# Mutating a minibinder against adenylosuccinate synthase

The target is adenylosuccinate synthase from an unclassified Methylophilus, possibly a single domain of it.

Target sequence: MDHKTLTELGVKWLKRPNSQGGHGCIVAARELRSGWDGEIPDAIGFRINANAVISIVLEAKATRADFLADKHKKHRTAGMGRYRYYICPTDLIKPEELPEKWGLIYANERGHLKVVAGPASKIKDGYVKYNEALRADMFEPDCDREQWLLVRLLSRVGDVEQMNEWIKESKRQATRYLTENIKLKEDLKNRNLELMQLKLSQKDPTMFNERGVLKRHEREEKAS

Starting binder: GIDKFDKDIALLGDDPKKAEKLAKKIKKRVKSPEERSKAKKAAMGMYNFTGDKSLKILSARLK

Structure prediction before any mutation:
């Protein structure tokens, strides 16, 4: 499994809900390369909770040599990602080899992902274990670098105001379709009622009294 | 106590109907105001990390 495939799977995982073993990012991106120096992650995702923007970084390792080269770099106490995971083919990296606070995701040959280390591996064990892992594996990210990266990602959209107008129009259109759907359902109901009454009247007009009520129902009119 | 619902709270996700069901289940089995307060705090703590609004609903229902 190559580096590109790992990063593509990683972006999908970043967006996966926490309850389904992901990190619940509302935006995630790969192909973050730049024409300038500096470390840029293979993939990054961002989420917003009640009080903070939370970043999650993925580093894809397709070969053992790439992992060992990265492992020999100086210790990183700053960088991008509040939470950081390696993603690699199954068993390429052993959990005991991980740098401190780094998580691990295995991708099998079918592209199925298994989180084997890090906070996302603990949510199935309950709130207490998950919360402990979130605190234990938390980094202090370089917020200026993350802001810089967010601006670059936003610039790929082009004109933010134009995008906002497209979003507003899409929401207006969805509302119009909902309203029309409700009206059409009501009209269909009324047309079905009219059709039913017409079919009854055509079977035998003599079955109806002068008020258009079925004669077998006349006792119900008198009784009340 | 509330410890038996730890996994249910963690895996609630963003499903308002599931949050309502879980709140009723907790209220039925946990009568202590102190234990309910723990569940309320756990739901809000989880909300602070995940952002799933159903956890806020759960917290509101556990009075």
């Amino acid at each position: 499994m190559d580096h590109k495939t790992l990063t593509e799977l990683g972006v999908k995982w970043l967006k996966r809900p926490n309850s389904q073993g992901g990190h619940g990012c509302i935006v995630a991106a790969r192909e973050l390369r730049s024409g300038w120096d500096g470390e840029i992650p293979d993939a990054i995702g961002f989420r917003i909770n009640a009080n903070a923007v939370i970043s999650i970084v993925l580093e894809a390792k397709a070969t053992r040599a790439d992992f060992l080269a990265d492992k020999h770099k100086k210790h990183r106490t700053a960088g991008m990602g509040r939470y950081r995971y390696y993603i690699c083919p199954t068993d390429l990296i052993k959990p005991e080899e991980l740098p401190e606070k780094w998580g691990l995701i295995y991708a099998n040959e079918r592209g199925h992902l298994k989180v084997v280390a890090g906070p996302a591996s603990k949510i199935k064990d309950g709130y207490v274990k998950y919360n402990e892992a979130l605190r234990a594996d938390m980094f202090e990210p370089d917020c200026d670098r993350e802001q810089w990266l967010l601006v670059r990602l936003l610039s790929r959209v082009g004109d933010v105001e134009q995008m906002n107008e497209w979003i507003k129009e899409s929401k207006r259109q969805a509302t119009r379709y909902l309203t029309e759907n409700i009206k059409l359902k009501e009209d269909l109901k009324n047309r079905n009622l009219e059709l039913m009454q017409l079919k009854l009247s055509q079977k035998d007009p003599t079955m109806f009294n002068e008020r258009g009520v079925l004669k077998r129902h006349e006792r119900e009119e008198k009784a009340s | 106590g509330i410890d038996k619902f730890d996994k249910d709270i963690a895996l609630l996700g963003d499903d308002p109907k599931k949050a309502e069901k879980l709140a009723k289940k907790i209220k039925k089995r946990v009568k202590s105001p102190e234990e309910r307060s723990k569940a309320k705090k756990a739901a809000m703590g989880m909300y602070n990390f995940t952002g799933d609004k159903s956890l806020k609903i759960l917290s509101a229902r556990l009075k």

All structures here are computed, and every effect on binding is a prediction, not a measurement.

## Variant 1: Asp6Phe/Tyr47Ser/Phe49Tyr

Binder Asp6, in helix 1, hydrogen-bonds to the target backbone at Tyr127 and Val128. In helix 3, Tyr47 grazes target Asn49 and Ala50, while Phe49 rests on target Asn131 and Leu134. The predicted verdict is detrimental. No reliable binding pose emerges, so the cause is unclear, and the starting design remains the parent.

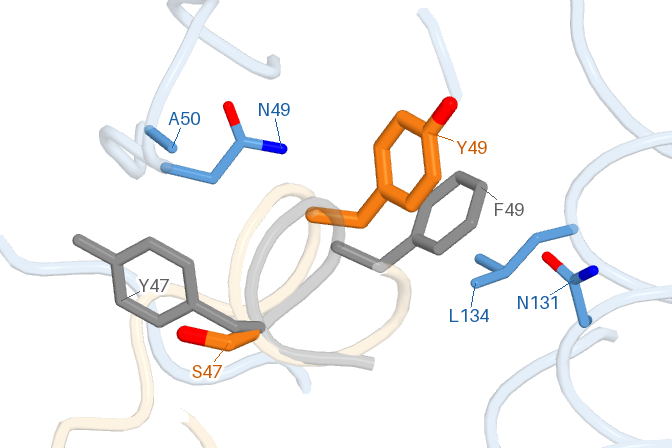
Phe49Tyr and Tyr47Ser overlaid on the parent's pose near target Asn49, Ala50, Asn131 and Leu134, with old side chains gray, new ones orange and target residues blue. The close-ups each come from a single predicted structure, whose polar contacts are dashed; the text goes by what most predictions agree on, which may be fewer bonds.

## Variant 2: Leu11Ile/Thr50His

Leu11, in helix 1, lies against target Ser19, Ile123 and Lys124. Thr50, in helix 3, touches target Asn18 and bonds through its backbone to target Arg47. These mutations leave a weaker predicted binder. Its placement is uncertain; either the shifted branch or the bulkier ring could spoil the fit.

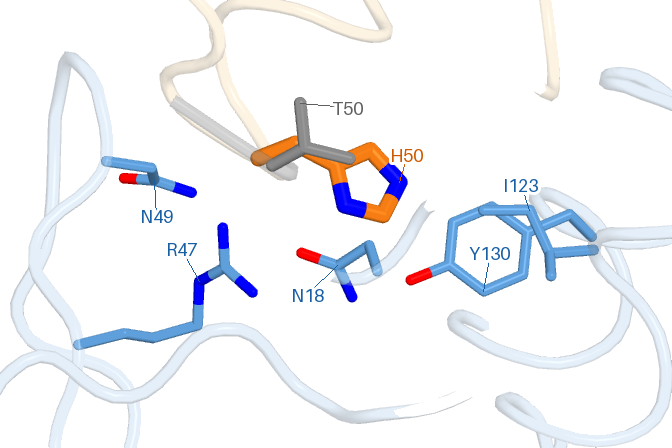
Thr50His overlaid on the parent's pose near target Asn18, Arg47 and Tyr130.

## Variant 3: Asp6Tyr/Tyr47Gln

Besides making hydrogen bonds, Asp6 sits against target Gly126 and Tyr127, whereas Tyr47 is peripheral. Modeling suggests that the binder loses affinity. The pose is again unresolved. Both aromatic replacements at position 6 accompany losses, perhaps because a ring crowds the target backbone.

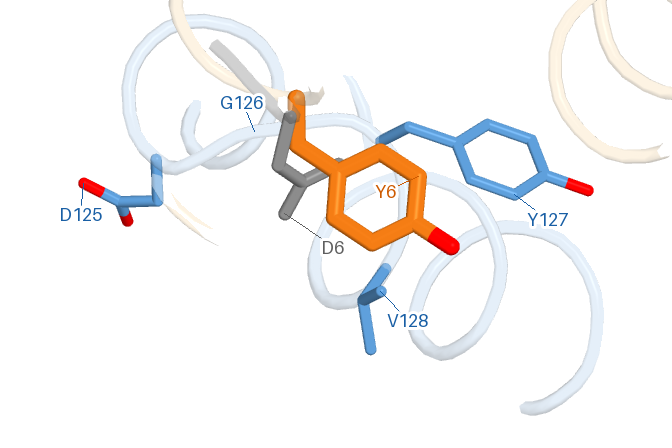
Asp6Tyr overlaid on the parent's pose beside target Asp125 to Val128.

## Variant 4: Leu11Gln/Ala42Val/Phe49Ser

Ala42, in helix 3, meets target Tyr127, while Leu11 and Phe49 supply nonpolar contacts with target Ile123 and Leu134, respectively. Bearing these substitutions, the binder is predicted to bind less strongly. No dependable complex forms in the model, possibly because two hydrophobic contacts weaken while valine crowds the tyrosine.

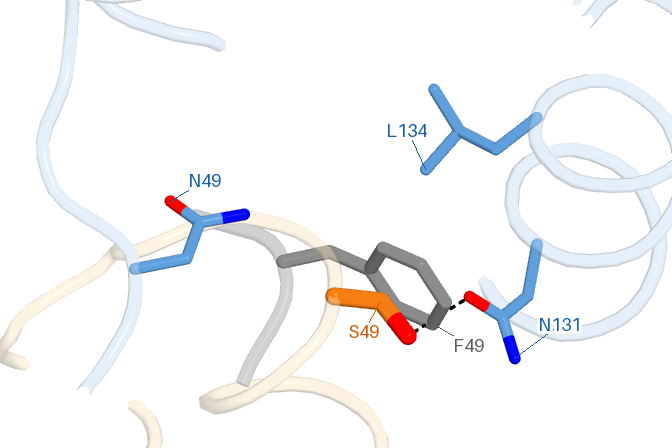
Phe49Ser near target Asn49, Asn131 and Leu134.

## Variant 5: Lys41Glu/Phe49Glu/Leu55Asn

Lys41 in helix 3 and Leu55 in helix 4 have no lasting target contacts; Phe49 leans on target Asn131 and Leu134. Grafting these mutations onto the parent greatly improves its predicted grip, and this variant becomes the parent.

Glu49 still touches target Leu134, forms a salt bridge with target Arg135, and takes over Thr50's backbone hydrogen bond to target Arg47. An acid plausibly suits this arginine-flanked patch, although the other two mutations, still out of contact, may contribute.

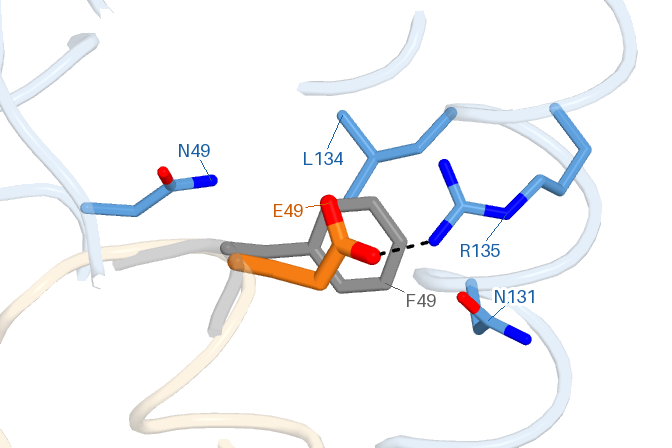
Phe49Glu near target Asn49, Asn131, Leu134 and Arg135.

## Variant 6: Lys7Asn/Ala42Leu/Thr50Ser

Lys7, in helix 1, lies along target Asp125 and Gly126. Ala42 touches target Tyr127, and Thr50 now contacts target Asn18 and Tyr130. The computed verdict is strongly detrimental. The binder cannot be placed reliably. Leucine may be too large at 42, and removing a positive charge beside the aspartate may also hurt.

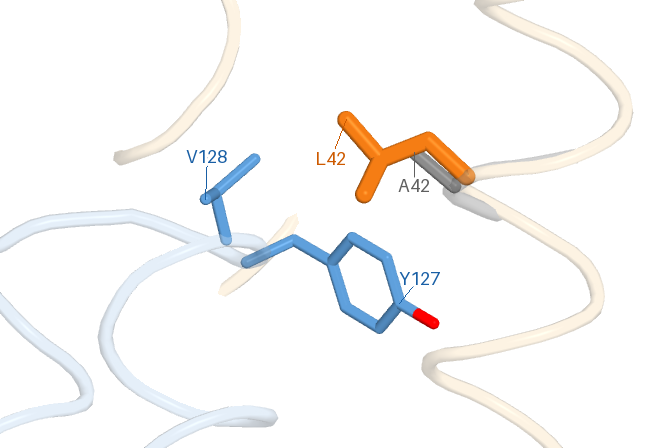
Ala42Leu overlaid on the parent's pose beside target Tyr127 and Val128.

## Variant 7: Gly45Phe/Thr50Trp

Gly45, in helix 3, only brushes target Tyr127, while Thr50 meets target Asn18 and Tyr130. The pair leaves the binder weaker in the prediction.

Phe45 reaches target Tyr127, Asn131 and Leu134, Trp50 adds target His23 and Arg47, and Glu49 gains polar contacts. However, Leu11 leaves target Lys124 and binder Asn48 loses its hydrogen bond to target Asn49. The rings may gain surface by displacing the rest of the binder.

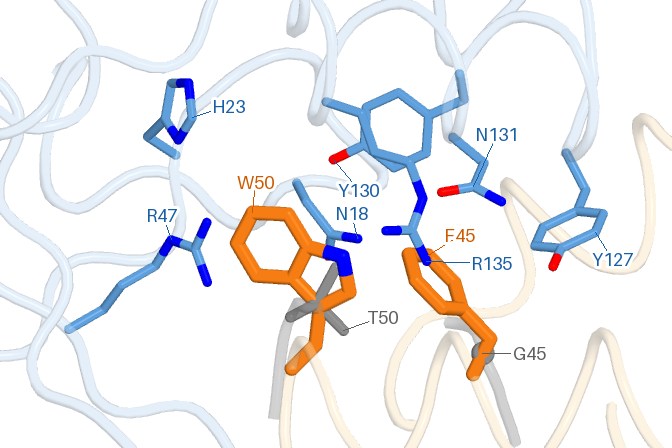
Thr50Trp and Gly45Phe among target Asn18, His23, Arg47, Tyr127, Tyr130 and Asn131.

## Variant 8: Asp6Asn/Ala42Lys

Asp6 and Ala42 both contact target Tyr127, from different helices. Modeling indicates a large loss of affinity. No convincing pose remains. Asparagine preserves size at 6, so the long lysine is a plausible culprit, though it is not tested alone.

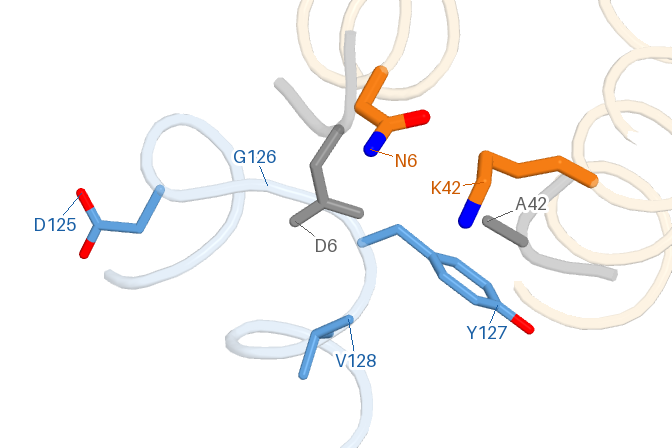
Asp6Asn and Ala42Lys around target Asp125 to Val128.

## Variant 9: Leu11Ile/Leu12Ile

Leu11 nestles against target Ser19, Ile123 and Lys124; Leu12, in the following loop, skims target Ser19. With both substitutions, the binder is expected to bind less strongly. Ile12 is equally peripheral, but Ile11 only grazes target Ser19 and Ile123, suggesting that leucine's shape matters as well as its hydrophobicity.

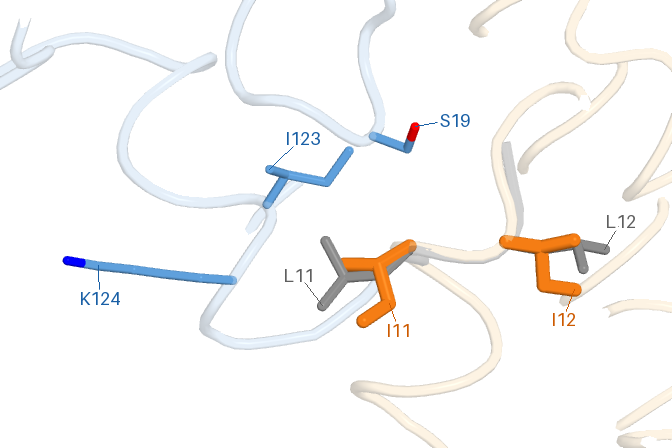
Leu11Ile and Leu12Ile near target Ser19, Ile123 and Lys124.

## Variant 10: Asp3Glu/Ser37Glu

Neither Asp3 in helix 1 nor Ser37 in helix 3 consistently touches the target. Adding these mutations leaves the predicted grip about the same. Both glutamates stay clear of the interface, which probably explains the tolerance. They are not carried forward.

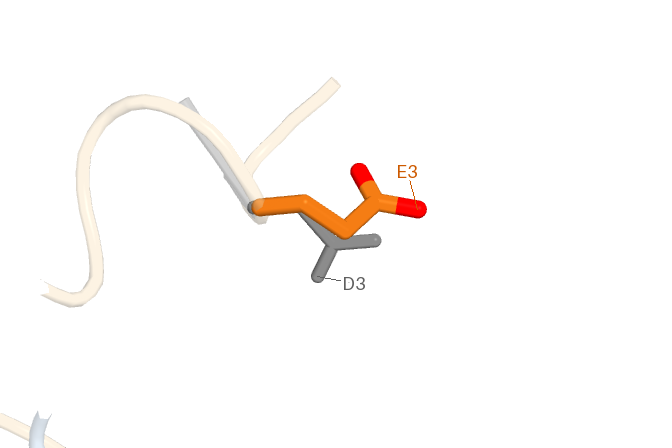
Asp3Glu, with no target residue close enough to draw.

## Variant 11: Ala10Leu/Ala42Val/Thr50Arg

Ala10, in helix 1, abuts target Gly126, Ala42 meets target Tyr127, and Thr50 contacts target Asn18 and Tyr130. The predicted effect is severely detrimental. The model finds no trustworthy pose. All three side chains grow, which may prevent close approach, and Arg50 could also repel target Arg47.

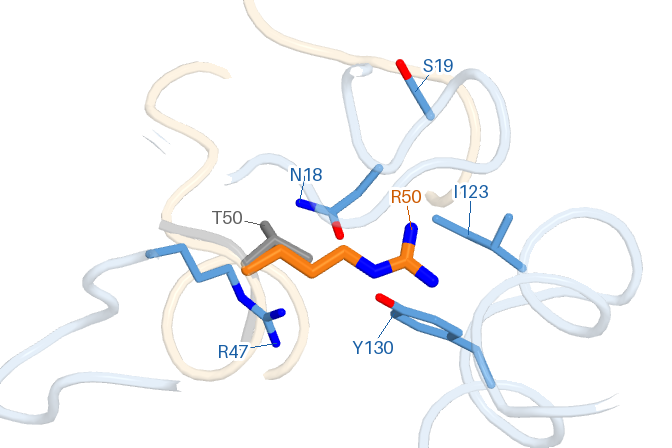
Thr50Arg overlaid on the parent's pose near target Asn18, Arg47 and Tyr130.

## Variant 12: Leu11Asn/Asn48Glu

Leu11 covers target Ile123, and Asn48, in helix 3, bonds through its backbone to target Asn49. These mutations give a much weaker predicted binder. The pose is uncertain. Glutamate could in principle keep a backbone bond, so losing leucine's nonpolar surface seems the likelier cause.

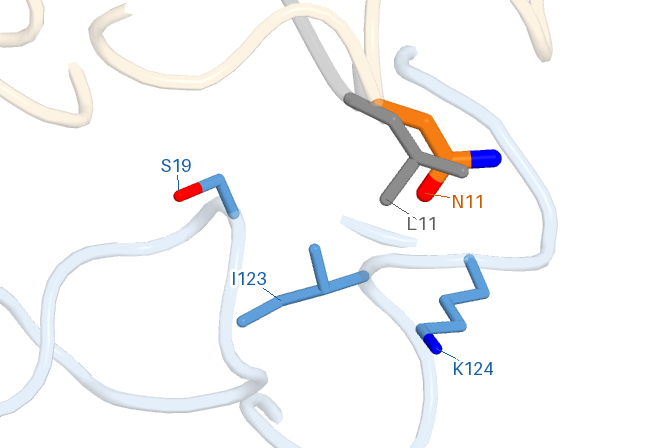
Leu11Asn near target Ser19, Ile123 and Lys124.

## Variant 13: Ala39Leu/Asp52Glu

Ala39, in helix 3, makes no persistent target contact, and Asp52, in the loop after that helix, just reaches target Asn18. Modeling suggests that the binder gains affinity, making this the new parent.

Glu52 hydrogen-bonds to the target backbone at Asn18 and Ser19, and to the serine side chain; its extra methylene probably supplies the reach. Leu39 brushes target Tyr127. Elsewhere, Ile9 meets that tyrosine and Glu49 pairs with target Arg47, while Leu11 leaves target Ser19 and Asn48 loses its bond to target Asn49. The two mutations' contributions cannot be separated.

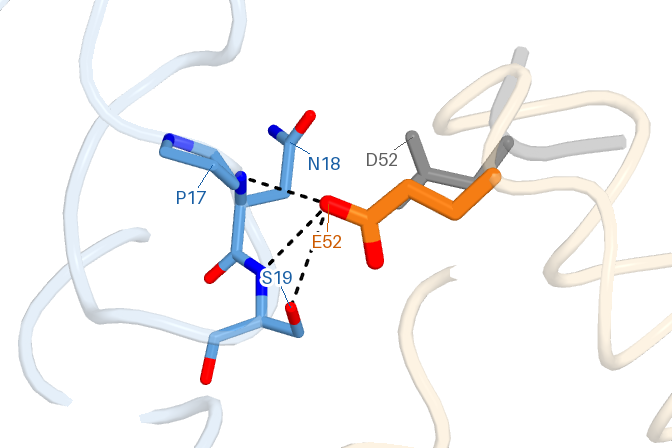
Asp52Glu beside target Pro17, Asn18 and Ser19.

## Variant 14: Leu11Ala/Glu49Asp

Leu11 contacts target Ile123 and Lys124. Glu49 forms a salt bridge with target Arg47, hydrogen-bonds to target Asn49 and touches target Leu134. Carrying both substitutions, the binder is predicted to bind far less strongly.

Ala11 merely grazes target Ser19. Asp49 finds a hydrogen bond to target Asn131 but loses the salt bridge, and Ile9 and Ala10 slip off target Tyr127. Both replacements appear too short.

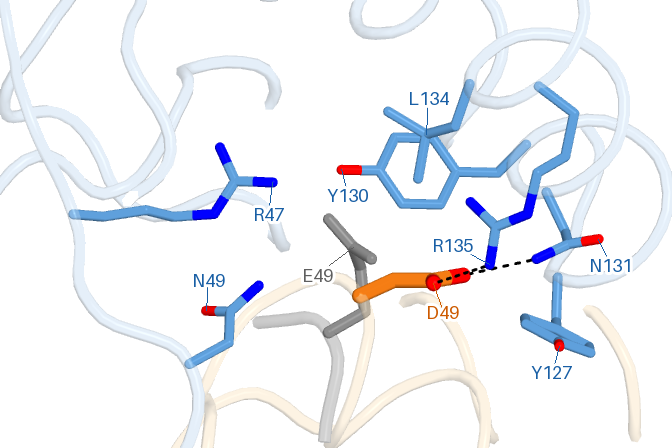
Glu49Asp among target Arg47, Asn49, Asn131, Leu134 and Arg135.

## Variant 15: Ala10Gly/Glu52Met

Ala10 rests on target Gly126 and Tyr127, while Glu52 bonds to target Asn18 and Ser19. Introducing this pair sharply loosens the predicted grip.

Met52 touches target Asn18 but cannot replace the carboxylate's hydrogen bonds. Gly10 makes only faint contacts, and both Ile9's packing and Asp6's backbone bond with target Tyr127 disappear. Two parts of the interface seem to weaken together.

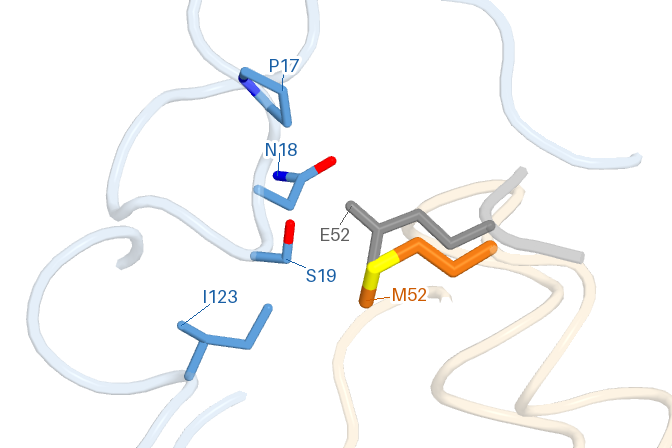
Glu52Met near target Pro17, Asn18, Ser19 and Ile123.

## Variant 16: Lys7Glu/Glu49Gln

Lys7 lies against target Asp125, and Glu49 pairs with target Arg47. The computed verdict is strongly detrimental. There is no reliable pose to inspect, but electrostatics offers an explanation: Glu7 would face another acid, and neutral Gln49 cannot form a salt bridge.

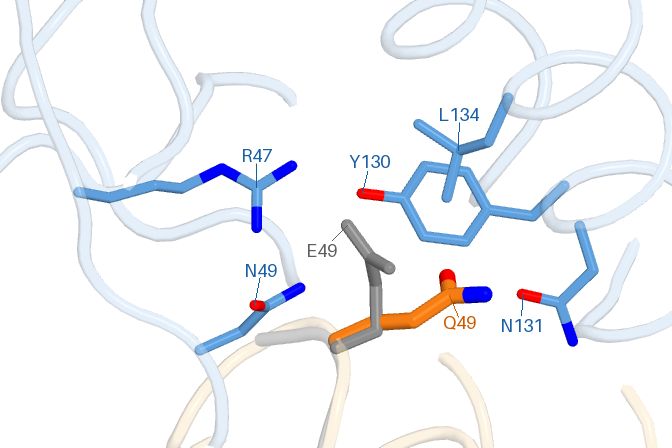
Glu49Gln overlaid on the parent's pose near target Arg47, Asn49 and Leu134.

## Variant 17: Asp6Thr/Ala42Gly

Asp6 contacts target Gly126 through Val128, hydrogen-bonding through both side chain and backbone. Ala42 sits against target Tyr127. The mutations yield a stronger predicted binder, which becomes the parent.

Thr6 gives up the side-chain bonds but keeps its packing and backbone bond with target Tyr127. Gly42 hardly touches the ring, and the backbone of binder Lys38 gains a hydrogen bond to that tyrosine. Removing the methyl may let it settle against helix 3, consistent with the losses accompanying every larger residue at 42, though threonine may share the credit.

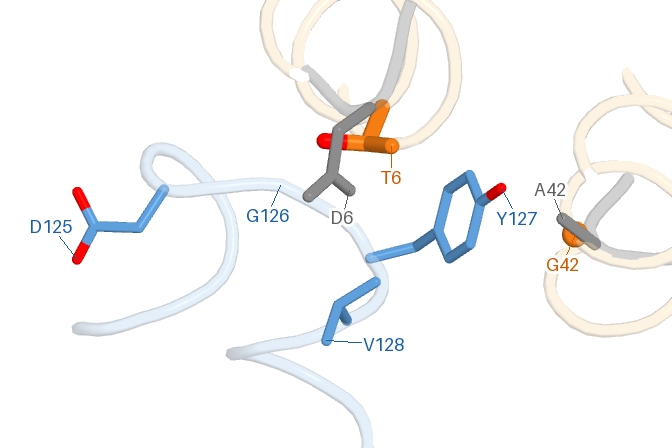
Asp6Thr and Ala42Gly around target Asp125 to Val128.

## Variant 18: Ile9Val/Asn48Leu

Ile9, in helix 1, touches target Tyr127, and Asn48 shares a backbone hydrogen bond with target Ala50. Modeling suggests that the binder roughly retains its affinity. Both interactions survive, which may explain the tolerance. New packing of Leu48 on target Ala50 and Leu39 on target Tyr127 brings no clear benefit, so the parent stays.

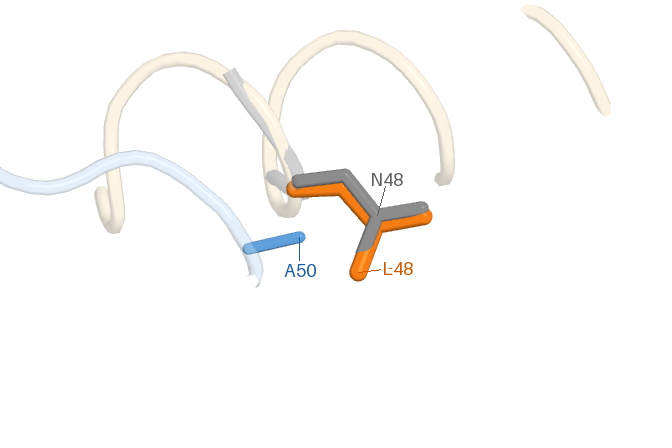
Asn48Leu beside target Ala50.

## The final design

Variant 17 is the best overall, with a confidently modeled interface and far better predicted binding than the start. It carries Asp6Thr/Ala39Leu/Lys41Glu/Ala42Gly/Phe49Glu/Asp52Glu/Leu55Asn.

Final binder: GIDKFTKDIALLGDDPKKAEKLAKKIKKRVKSPEERSKLKEGAMGMYNETGEKSNKILSARLK

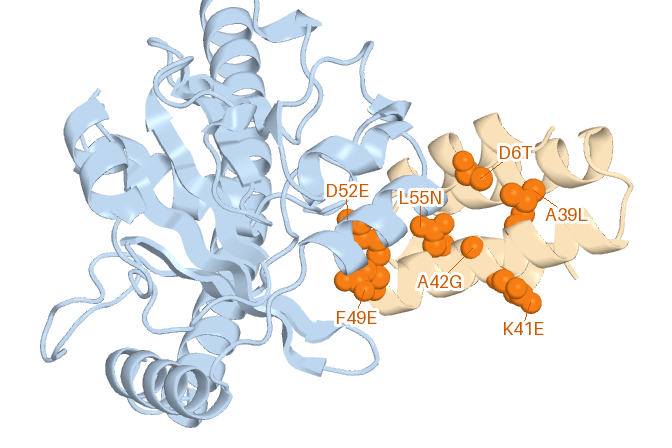
The final complex, with the target pale blue, the binder pale orange and side chains that differ from the start as orange spheres.

## What this target wants

Because mutations come in groups, these preferences are inferences. The predictions favor a close fit around target Tyr127: compact threonine at binder position 6, alanine at 10, glycine at 42, and nonpolar packing from Ile9 and Met46, with backbone hydrogen bonds from positions 6 and 38. Nearby, they favor Lys7 beside target Asp125 and Leu11 against target Ile123 and Lys124.

They also favor two glutamates long enough to reach their partners: binder Glu49 for target Arg47 and Asn49, and binder Glu52 for the target loop at Asn18 and Ser19. Between them, threonine remains preferred at 50. Position 48 bonds through its backbone and tolerates leucine.

The predictions argue against aromatic rings at 6 or 45, added bulk at 10, 42 or 50, replacing Leu11, losing the positive charge at 7, shortening or neutralizing Glu49, and a nonpolar residue at 52.